Changing a minibinder against a YCII-related domain-containing protein

The target is a YCII-related domain-containing protein from the Terrabacteria group.

Target sequence: MKYALLIYAAPGTSPLPDAELGEAWVAYGRSAKQAGILLGAEQLAGADTATSVRVRGGERLLTDGPFLETKEHLLGFFLIDVPDLDTALEWAARMPNTAYGVTEVRAVRTGTRWQAALA

Starting binder: SEEERKAIAKKLNKLISALSNPYIRKKLSDKKWEKIAKVVEKLIELLEKYAVTEAEKAQAETFKAAFKIIKALRAQ

This is the structural model for those sequences.
Amino acid sequence: MKYALLIYAAPGTSPLPDAELGEAWVAYGRSAKQAGILLGAEQLAGADTATSVRVRGGERLLTDGPFLETKEHLLGFFLIDVPDLDTALEWAARMPNTAYGVTEVRAVRTGTRWQAALA
Amino acid sequence: SEEERKAIAKKLNKLISALSNPYIRKKLSDKKWEKIAKVVEKLIELLEKYAVTEAEKAQAETFKAAFKIIKALRAQ
């Protein structure tokens, strides 16, 4: 089953210097790859670089920043393939951000109409 | 054995998951924290020592990194 692990933390809340946090993420990513469960992962640029887009009355409306003003910002994601939710939660618990931020675990829908159309 | 290594990893996941909760970390006395931390460190050491596959070695590194973060948060 596929799960998205959505990585959140508030700016400046990491208890480790950036270099050591980076090493922790490398170790995590290598573990997921070696376990054969990694489908993809990306680290996002800072939330201050985000642009939100809406269309209203045929007009494209652009807003600087992320859609939601929240204390914890979306930092990146992993896409994993594991047997069940309990296994996905075990992987989320090992993520470096989970102890000071949040990792949201969400099952990926399968067999959707748009997936069939794109095959 | 592979079953023993898997059991150790499972126990580490439970401990790391619990200790990632700041409410639980704040409730632990220093004595209980030291006892639990010694258990976590011993289990990680066993995984490192007896890891056979590259997946097992990488898993041990991940637990070590996760616990390093937890220790830093506790010290705050």
């Amino acid at each position: 089953m596929k799960y998205a692990l959505l990585i959140y933390a508030a700016p400046g809340t990491s208890p480790l210097p950036d270099a050591e946090l980076g090493e922790a993420w490398v170790a995590y990513g290598r573990s997921a790859k070696q376990a054969g469960i990694l489908l993809g992962a990306e680290q996002l640029a800072g939330a201050d670089t985000a642009t939100s887009v809406r269309v209203r009355g045929g007009e494209r409306l652009l807003t600087d920043g992320p859609f939601l003003e929240t204390k914890e910002h979306l930092l990146g994601f992993f896409l994993i393939d594991v047997p069940d939710l309990d296994t996905a939660l075990e992987w989320a618990a090992r993520m470096p951000n989970t102890a000071y931020g949040v990792t949201e675990v969400r099952a990926v829908r399968t067999g959707t109409r748009w997936q069939a159309a794109l095959a | 054995s592979e079953e023993e290594r898997k059991a150790i990893a499972k126990k580490l996941n439970k401990l790391i998951s619990a200790l990632s909760n700041p409410y639980i970390r704040k409730k632990l006395s220093d004595k209980k924290w030291e006892k639990i931390a010694k258990v976590v460190e011993k289990l990680i050491e066993l995984l490192e020592k007896y890891a056979v596959t590259e997946a097992e070695k990488a898993q041990a590194e991940t637990f070590k990194a996760a616990f390093k973060i937890i220790k830093a948060l506790r010290a705050q």

Every structure here, and every gain, loss or tie, is a computed estimate rather than a measurement.

1. Q: Is E61M predicted to improve on the starting binder, our first working design? A: No, the two are roughly equal. On the binder's fourth helix, E61 forms a salt bridge with target R30, whereas uncharged methionine only grazes target A27. The bridge appears dispensable, perhaps because water competes for such charge pairs. E61 stays.

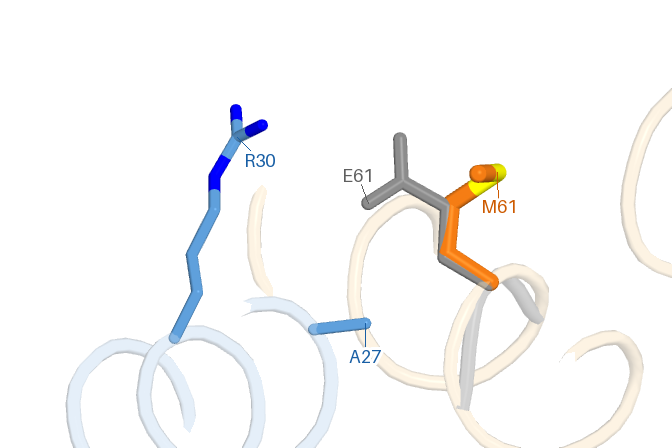
E61M beside target A27 and R30, with the old side chain gray, the new one orange and target residues blue. In every panel, a dashed line is a polar contact in that particular model; a bond that most other predictions lack is treated as absent in the text.

2. Q: What is the predicted binding outcome of A58G? A: No meaningful shift. A58, in helix 4, rests against target R30, S31 and Q34, while glycine makes a backbone hydrogen bond to S31. Binder A55 moves from target Q34 to A35, binder T62 trades its hydrogen bond to target A27 for one to R94, and binder A66 meets R94. These exchanges seem to cancel, and A58 stays.

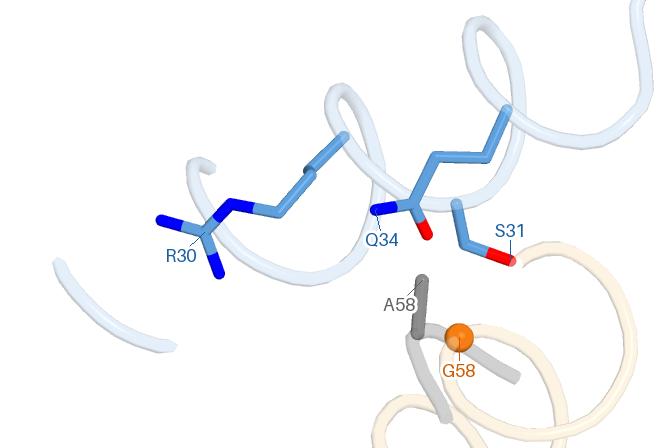
A58G with target R30, S31 and Q34.

3. Q: Is A55L+F63P expected to damage binding? A: It is, severely. These helix 4 residues originally touch target Q34 and R94, respectively, but the variant has no reliable placement on the target. Proline lacks a backbone NH and tends to break helices, and leucine needs more room than alanine. Either could be responsible, and neither is kept.

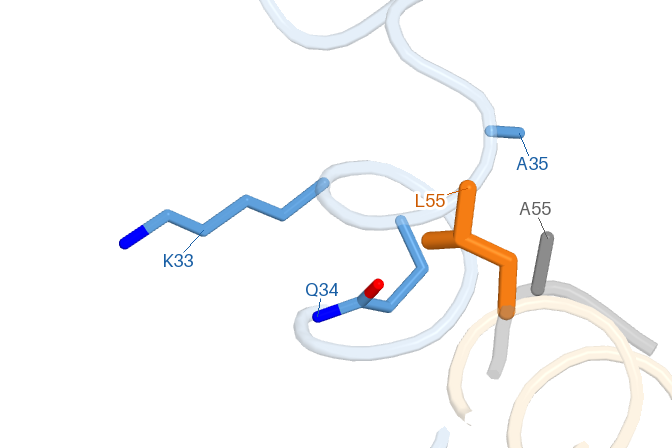
A55L near target K33, Q34 and A35, with the variant overlaid on the earlier design's pose.

4. Q: Is Q59G+K68N predicted to bind more tightly than the working design? A: No, modelled binding is weaker. In helix 4, Q59 only brushes target S31, while K68 lies against target L16 and pairs with E20. The variant's position is uncertain, so its contacts are unknown. Asparagine cannot form that salt bridge, and glycine may loosen the helix. Both changes are dropped.

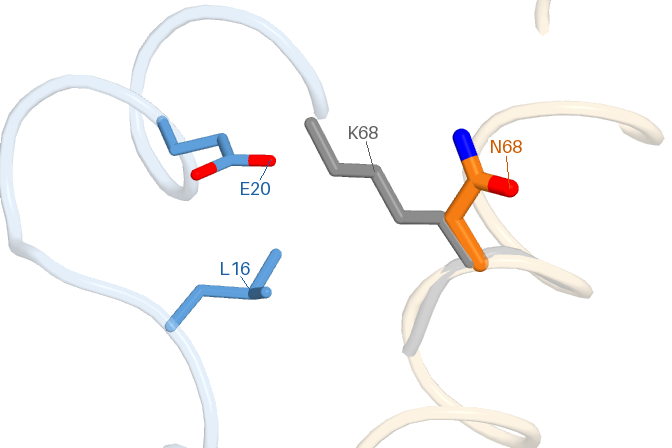
K68N with target L16 and E20.

5. Q: Would A72F+Q76F alter predicted binding? A: Yes, it becomes much weaker. A72 in helix 4 touches P15 in a target loop, and the binder's terminal Q76 just reaches the same proline. Aromatic rings often stack well on proline, but no dependable complex emerges here. The added bulk may be too much, and the pair is discarded.

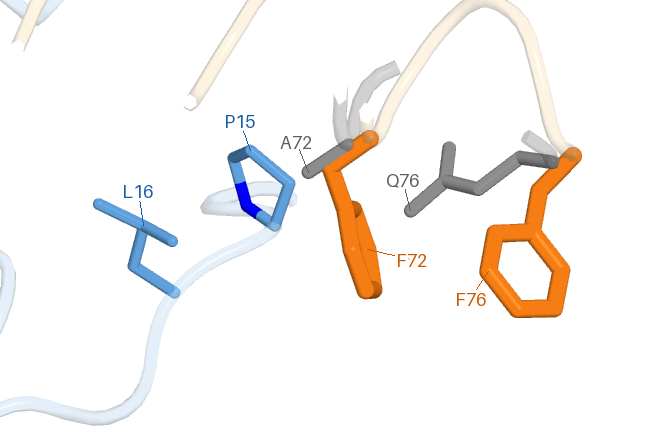
A72F+Q76F with target P15 and L16.

6. Q: Is S20L a predicted improvement on the working design? A: No, it is a large step backward. The small, polar S20 of the binder's first helix sits against target A99, and with leucine the binder finds no convincing pose. This change comes alone, so position 20 is clearly sensitive, plausibly because space is short. Serine stays.

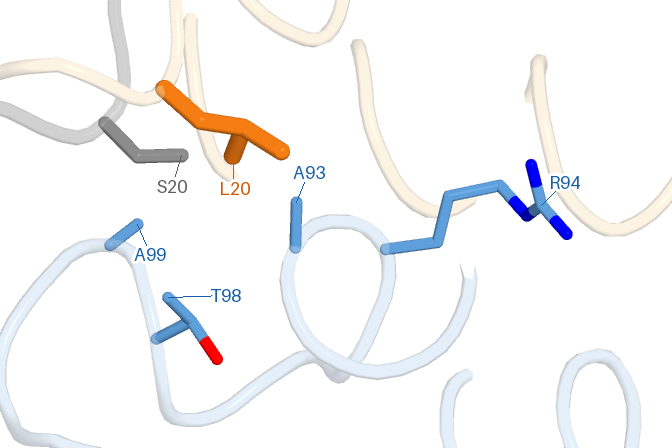
S20L with target A93, R94, T98 and A99.

7. Q: What does A72I do to computed binding? A: Nothing meaningful. Isoleucine touches target P15 just as alanine does. Elsewhere, binder R25 gains a hydrogen bond to the backbone of target A99, and binder A58 loses target Q34. Position 72 thus accepts a larger hydrophobic group without profiting from it, and A72 remains.

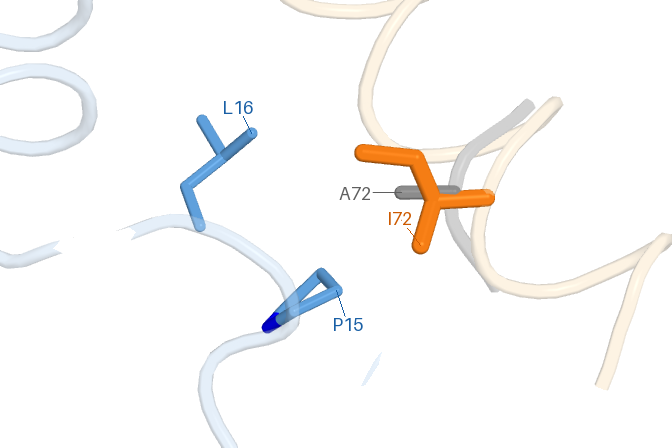
A72I with target P15 and L16.

8. Q: Does S17L+Q59E harm predicted binding? A: It doesn't; binding improves. In helix 1, S17 hardly reaches target A93, whereas leucine settles against it, a natural match of nonpolar groups. In helix 4, E59 keeps glutamine's faint contact with target S31 and brings a negative charge near target R94. Either could help, and both enter the working design.

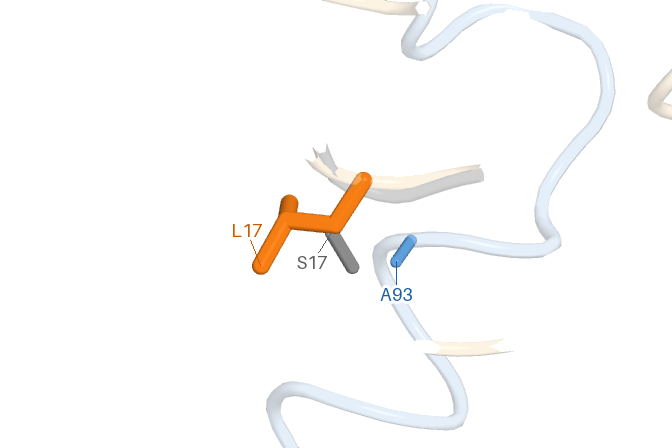
S17L with target A93.

9. Q: Is A55L+K68E modelled to bind more tightly than this new working design? A: No, far more weakly. A55 touches target Q34 and K68 pairs with target E20, but the variant cannot be placed with confidence. Glutamate at 68 would face a like charge. A55L also appears in the loss at step 3, though always with a partner, so its share is unknown. Neither change is kept.

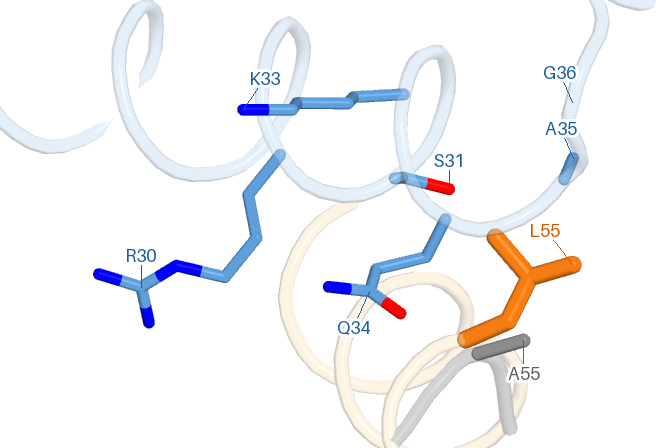
A55L near target R30, S31 and K33 through G36, with the variant overlaid on the earlier design's pose.

10. Q: Would S20Q+E61Y make any difference to predicted binding? A: Yes, it weakens. Where serine touches target A99, glutamine lies against A93, T98 and A99 and hydrogen bonds to the backbones of A93 and A99. Tyrosine gives up the salt bridge to target R30, hydrogen bonds to E23 and contacts E23, A24 and A27. Binder A65 loses target A24. The richer contacts do not explain the decline, and the pair is dropped.

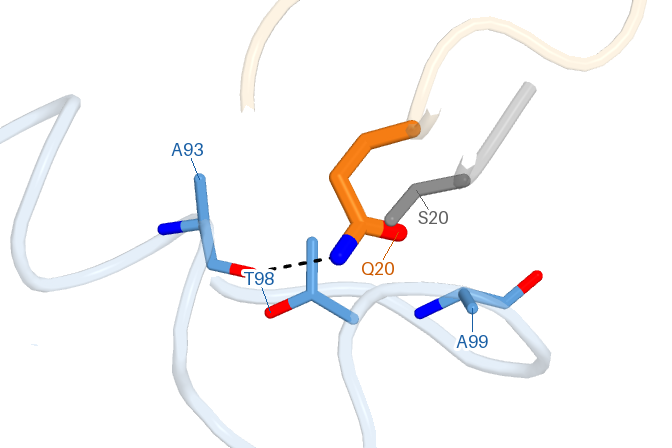
S20Q with target A93, T98 and A99.

11. Q: Is T62N predicted to be an improvement? A: Yes, a large one. In helix 4, T62 hydrogen bonds to the backbone of target A27 and touches Y28 and R94. Asparagine keeps Y28 and R94, adds S31 and bonds to the backbone of R94 instead. Binder E59 now forms a salt bridge with target R94, and binder K68 regains target L16. The amide reaches farther than threonine's hydroxyl, which may seat the helix better. T62N joins the working design.

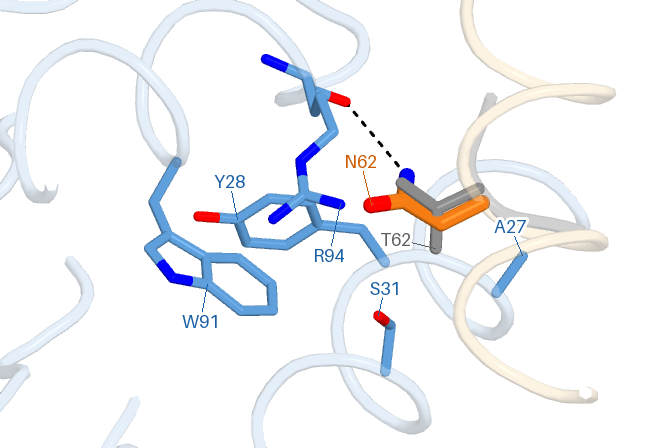
T62N with target A27, Y28, S31, W91 and R94.

12. Q: What is the computed outcome of N62W? A: A large reduction. Tryptophan retains target Y28, R94 and the hydrogen bond to the R94 backbone, but loses S31. Farther away, binder N13, L17 and R25 lose target E90, A93 and A99, respectively. The big ring may lever the first two helices away from the target. N62 stays.

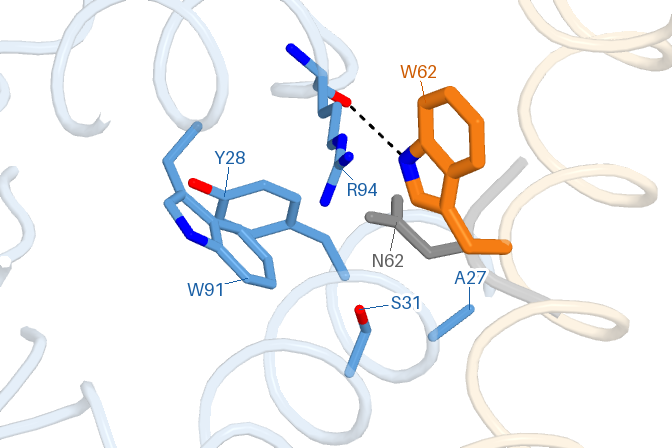
N62W with target A27, Y28, S31, W91 and R94.

13. Q: Is A55T+I69K expected to hurt binding? A: It is, badly. A55 touches target Q34, and I69, also in helix 4, nestles among target P15, L16, P96 and Y100. No trustworthy pose results. Burying lysine's charge in that hydrophobic patch is a likely cost, though threonine is also a poorer helix former than alanine. Both are discarded.

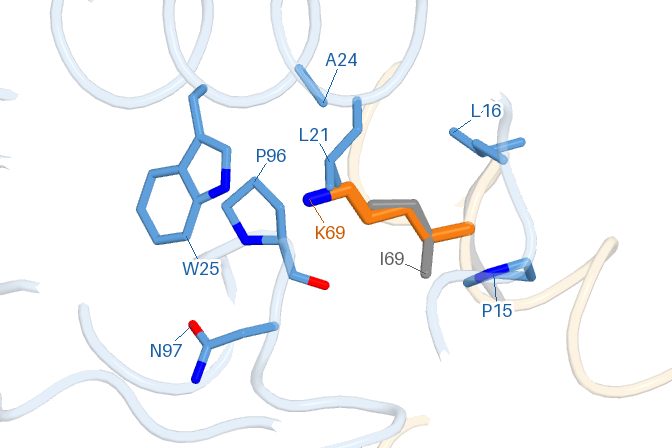
I69K near target P15, L16, L21, A24, W25, P96 and N97, with the variant overlaid on the earlier design's pose.

14. Q: Does N62R+K68Y bind more tightly in the prediction? A: No, much more weakly. N62 fits against target Y28, S31 and R94, and K68 meets target L16 and E20, while the variant's placement is unresolved. Arginine would bring bulk and a like charge beside R94, and tyrosine cannot form the E20 salt bridge. Either may matter, and the working design stands.

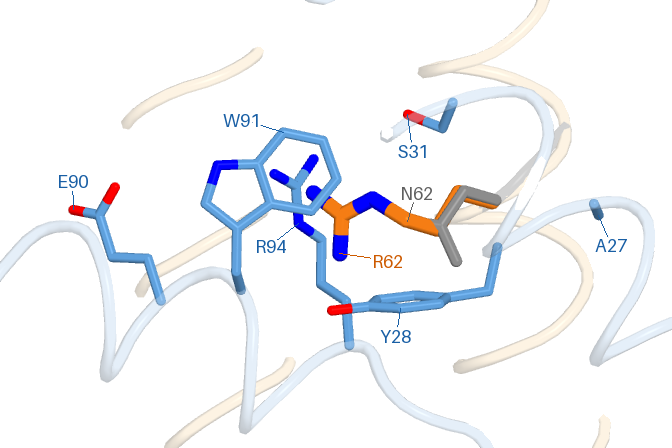
N62R near target A27, Y28, S31, E90, W91 and R94, with the variant overlaid on the earlier design's pose.

15. Q: Would I69V+L73A shift predicted binding? A: Yes, it strengthens. Valine keeps target P96 and Y100 but releases P15 and L16. Alanine, a helical turn along, keeps target P15 and A99 but releases Y100. Binder S20 and K68 also lose their packing with target A99 and L16. In return, binder I16 meets target A93 and R94, and binder N62 adds a hydrogen bond to R94. Smaller hydrophobic groups may let the binder settle closer there. Both changes are carried forward, their separate effects unknown.

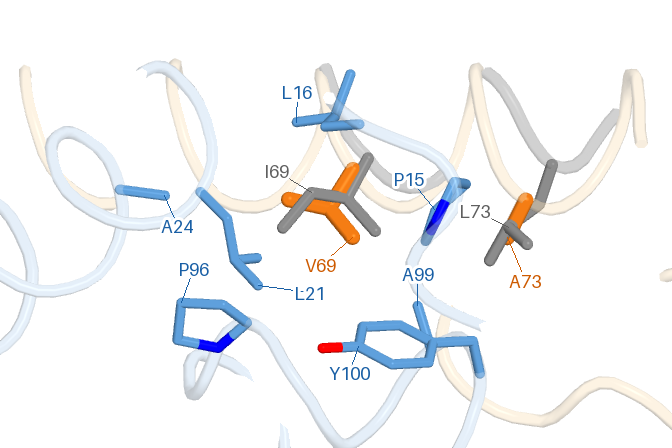
I69V+L73A with target P15, L16, L21, A24, P96, A99 and Y100.

16. Q: Is N13G+A65E predicted to beat the working design? A: No, it falls far behind. N13 in helix 1 touches target E90, A65 in helix 4 touches target A24, and the variant yields no credible arrangement. Glycine removes a side chain and may destabilize its helix, while glutamate puts size and charge into a small nonpolar contact. Neither is kept.

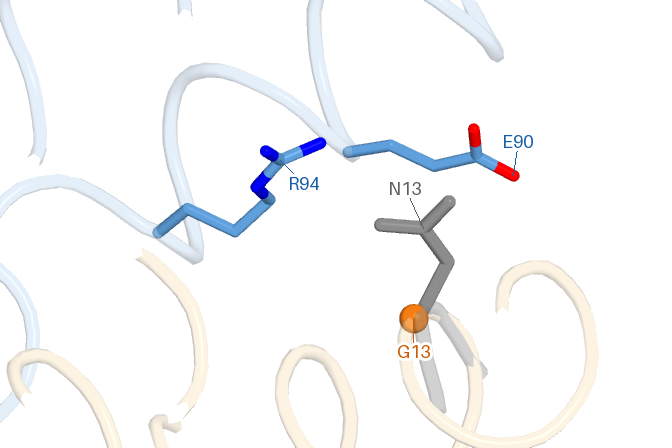
N13G near target E90 and R94, with the variant overlaid on the earlier design's pose.

17. Q: What is the modelled effect of E54H on binding? A: No meaningful shift. At this helix 4 position, glutamate and histidine both merely skim target Q34. Binder K68 recovers target L16, while binder N62 loses its added hydrogen bond to target R94. The position seems peripheral, and E54 stays.

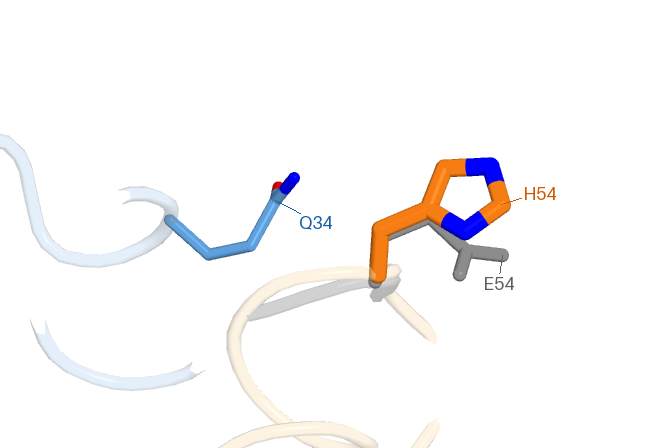
E54H with target Q34.

18. Q: Does N13I+S20H damage predicted binding? A: It does; binding suffers. Isoleucine touches target E90 as asparagine does. Serine by now only grazes target A93, T98 and A99, whereas histidine presses against them and hydrogen bonds to the A93 backbone. Binder I16, however, loses target R94. Crowding at 20 would fit steps 6 and 10, but N13I may contribute. Both are dropped.

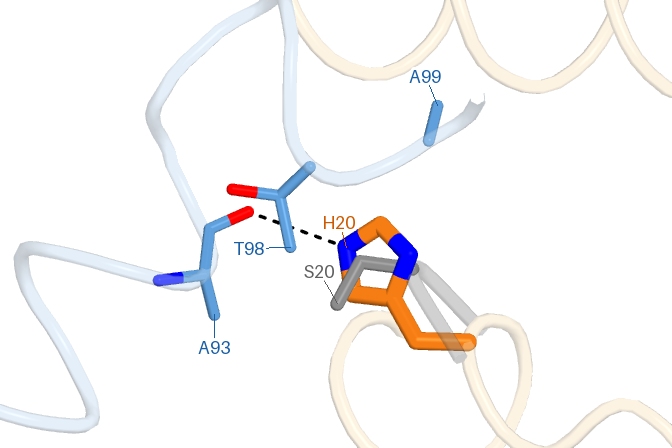
S20H with target A93, T98 and A99.

The best design overall comes from step 15 and carries S17L+Q59E+T62N+I69V+L73A. It is predicted to bind far better than the start, with a confidently modelled interface.

Final binder: SEEERKAIAKKLNKLILALSNPYIRKKLSDKKWEKIAKVVEKLIELLEKYAVTEAEKAEAENFKAAFKVIKAARAQ

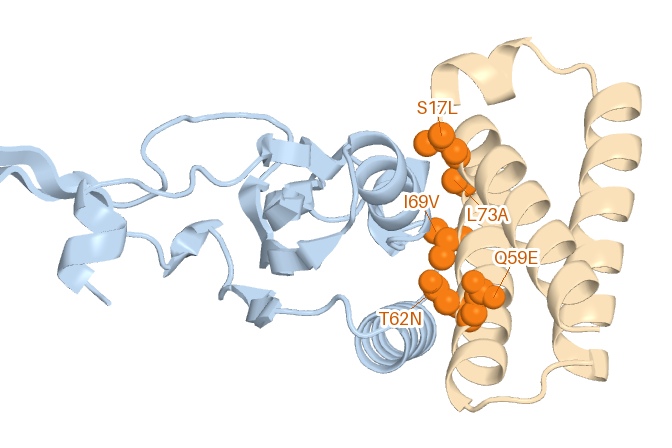
The whole final complex, with the target pale blue, the binder pale orange and side chains that differ from the start as orange spheres.

The predictions favor a compact polar side chain at binder position 62, where asparagine meets target Y28 and S31 and hydrogen bonds to R94. Nonpolar groups surround it: binder I16, F63 and A66 touch target R94, and I16 and L17 cover target A93. Binder N13 meets target E90, and binder R25 bonds to the backbone of target A99. Glutamate at 59 is favored together with L17, although its salt bridge is absent from the final model.

Against target P15, L16, P96, A99 and Y100, the predictions favor modest hydrophobic groups: valine at binder 69 with alanine at 73, and alanine or isoleucine at 72. Small residues also suit binder positions 20, 55, 58 and 65. Lysine at 68 complements target E20, and every variant replacing it fares worse, though each carries a second change. Positions 54 and 61 appear more forgiving.

The clearest things to avoid are leucine at 20 and tryptophan at 62. Paired changes also caution against other large residues at those sites, charge at 65 or 69, phenylalanines at 72 and 76 together, and proline within helix 4. In these predictions, a good fit around target R94 counts for more than simply adding contacts.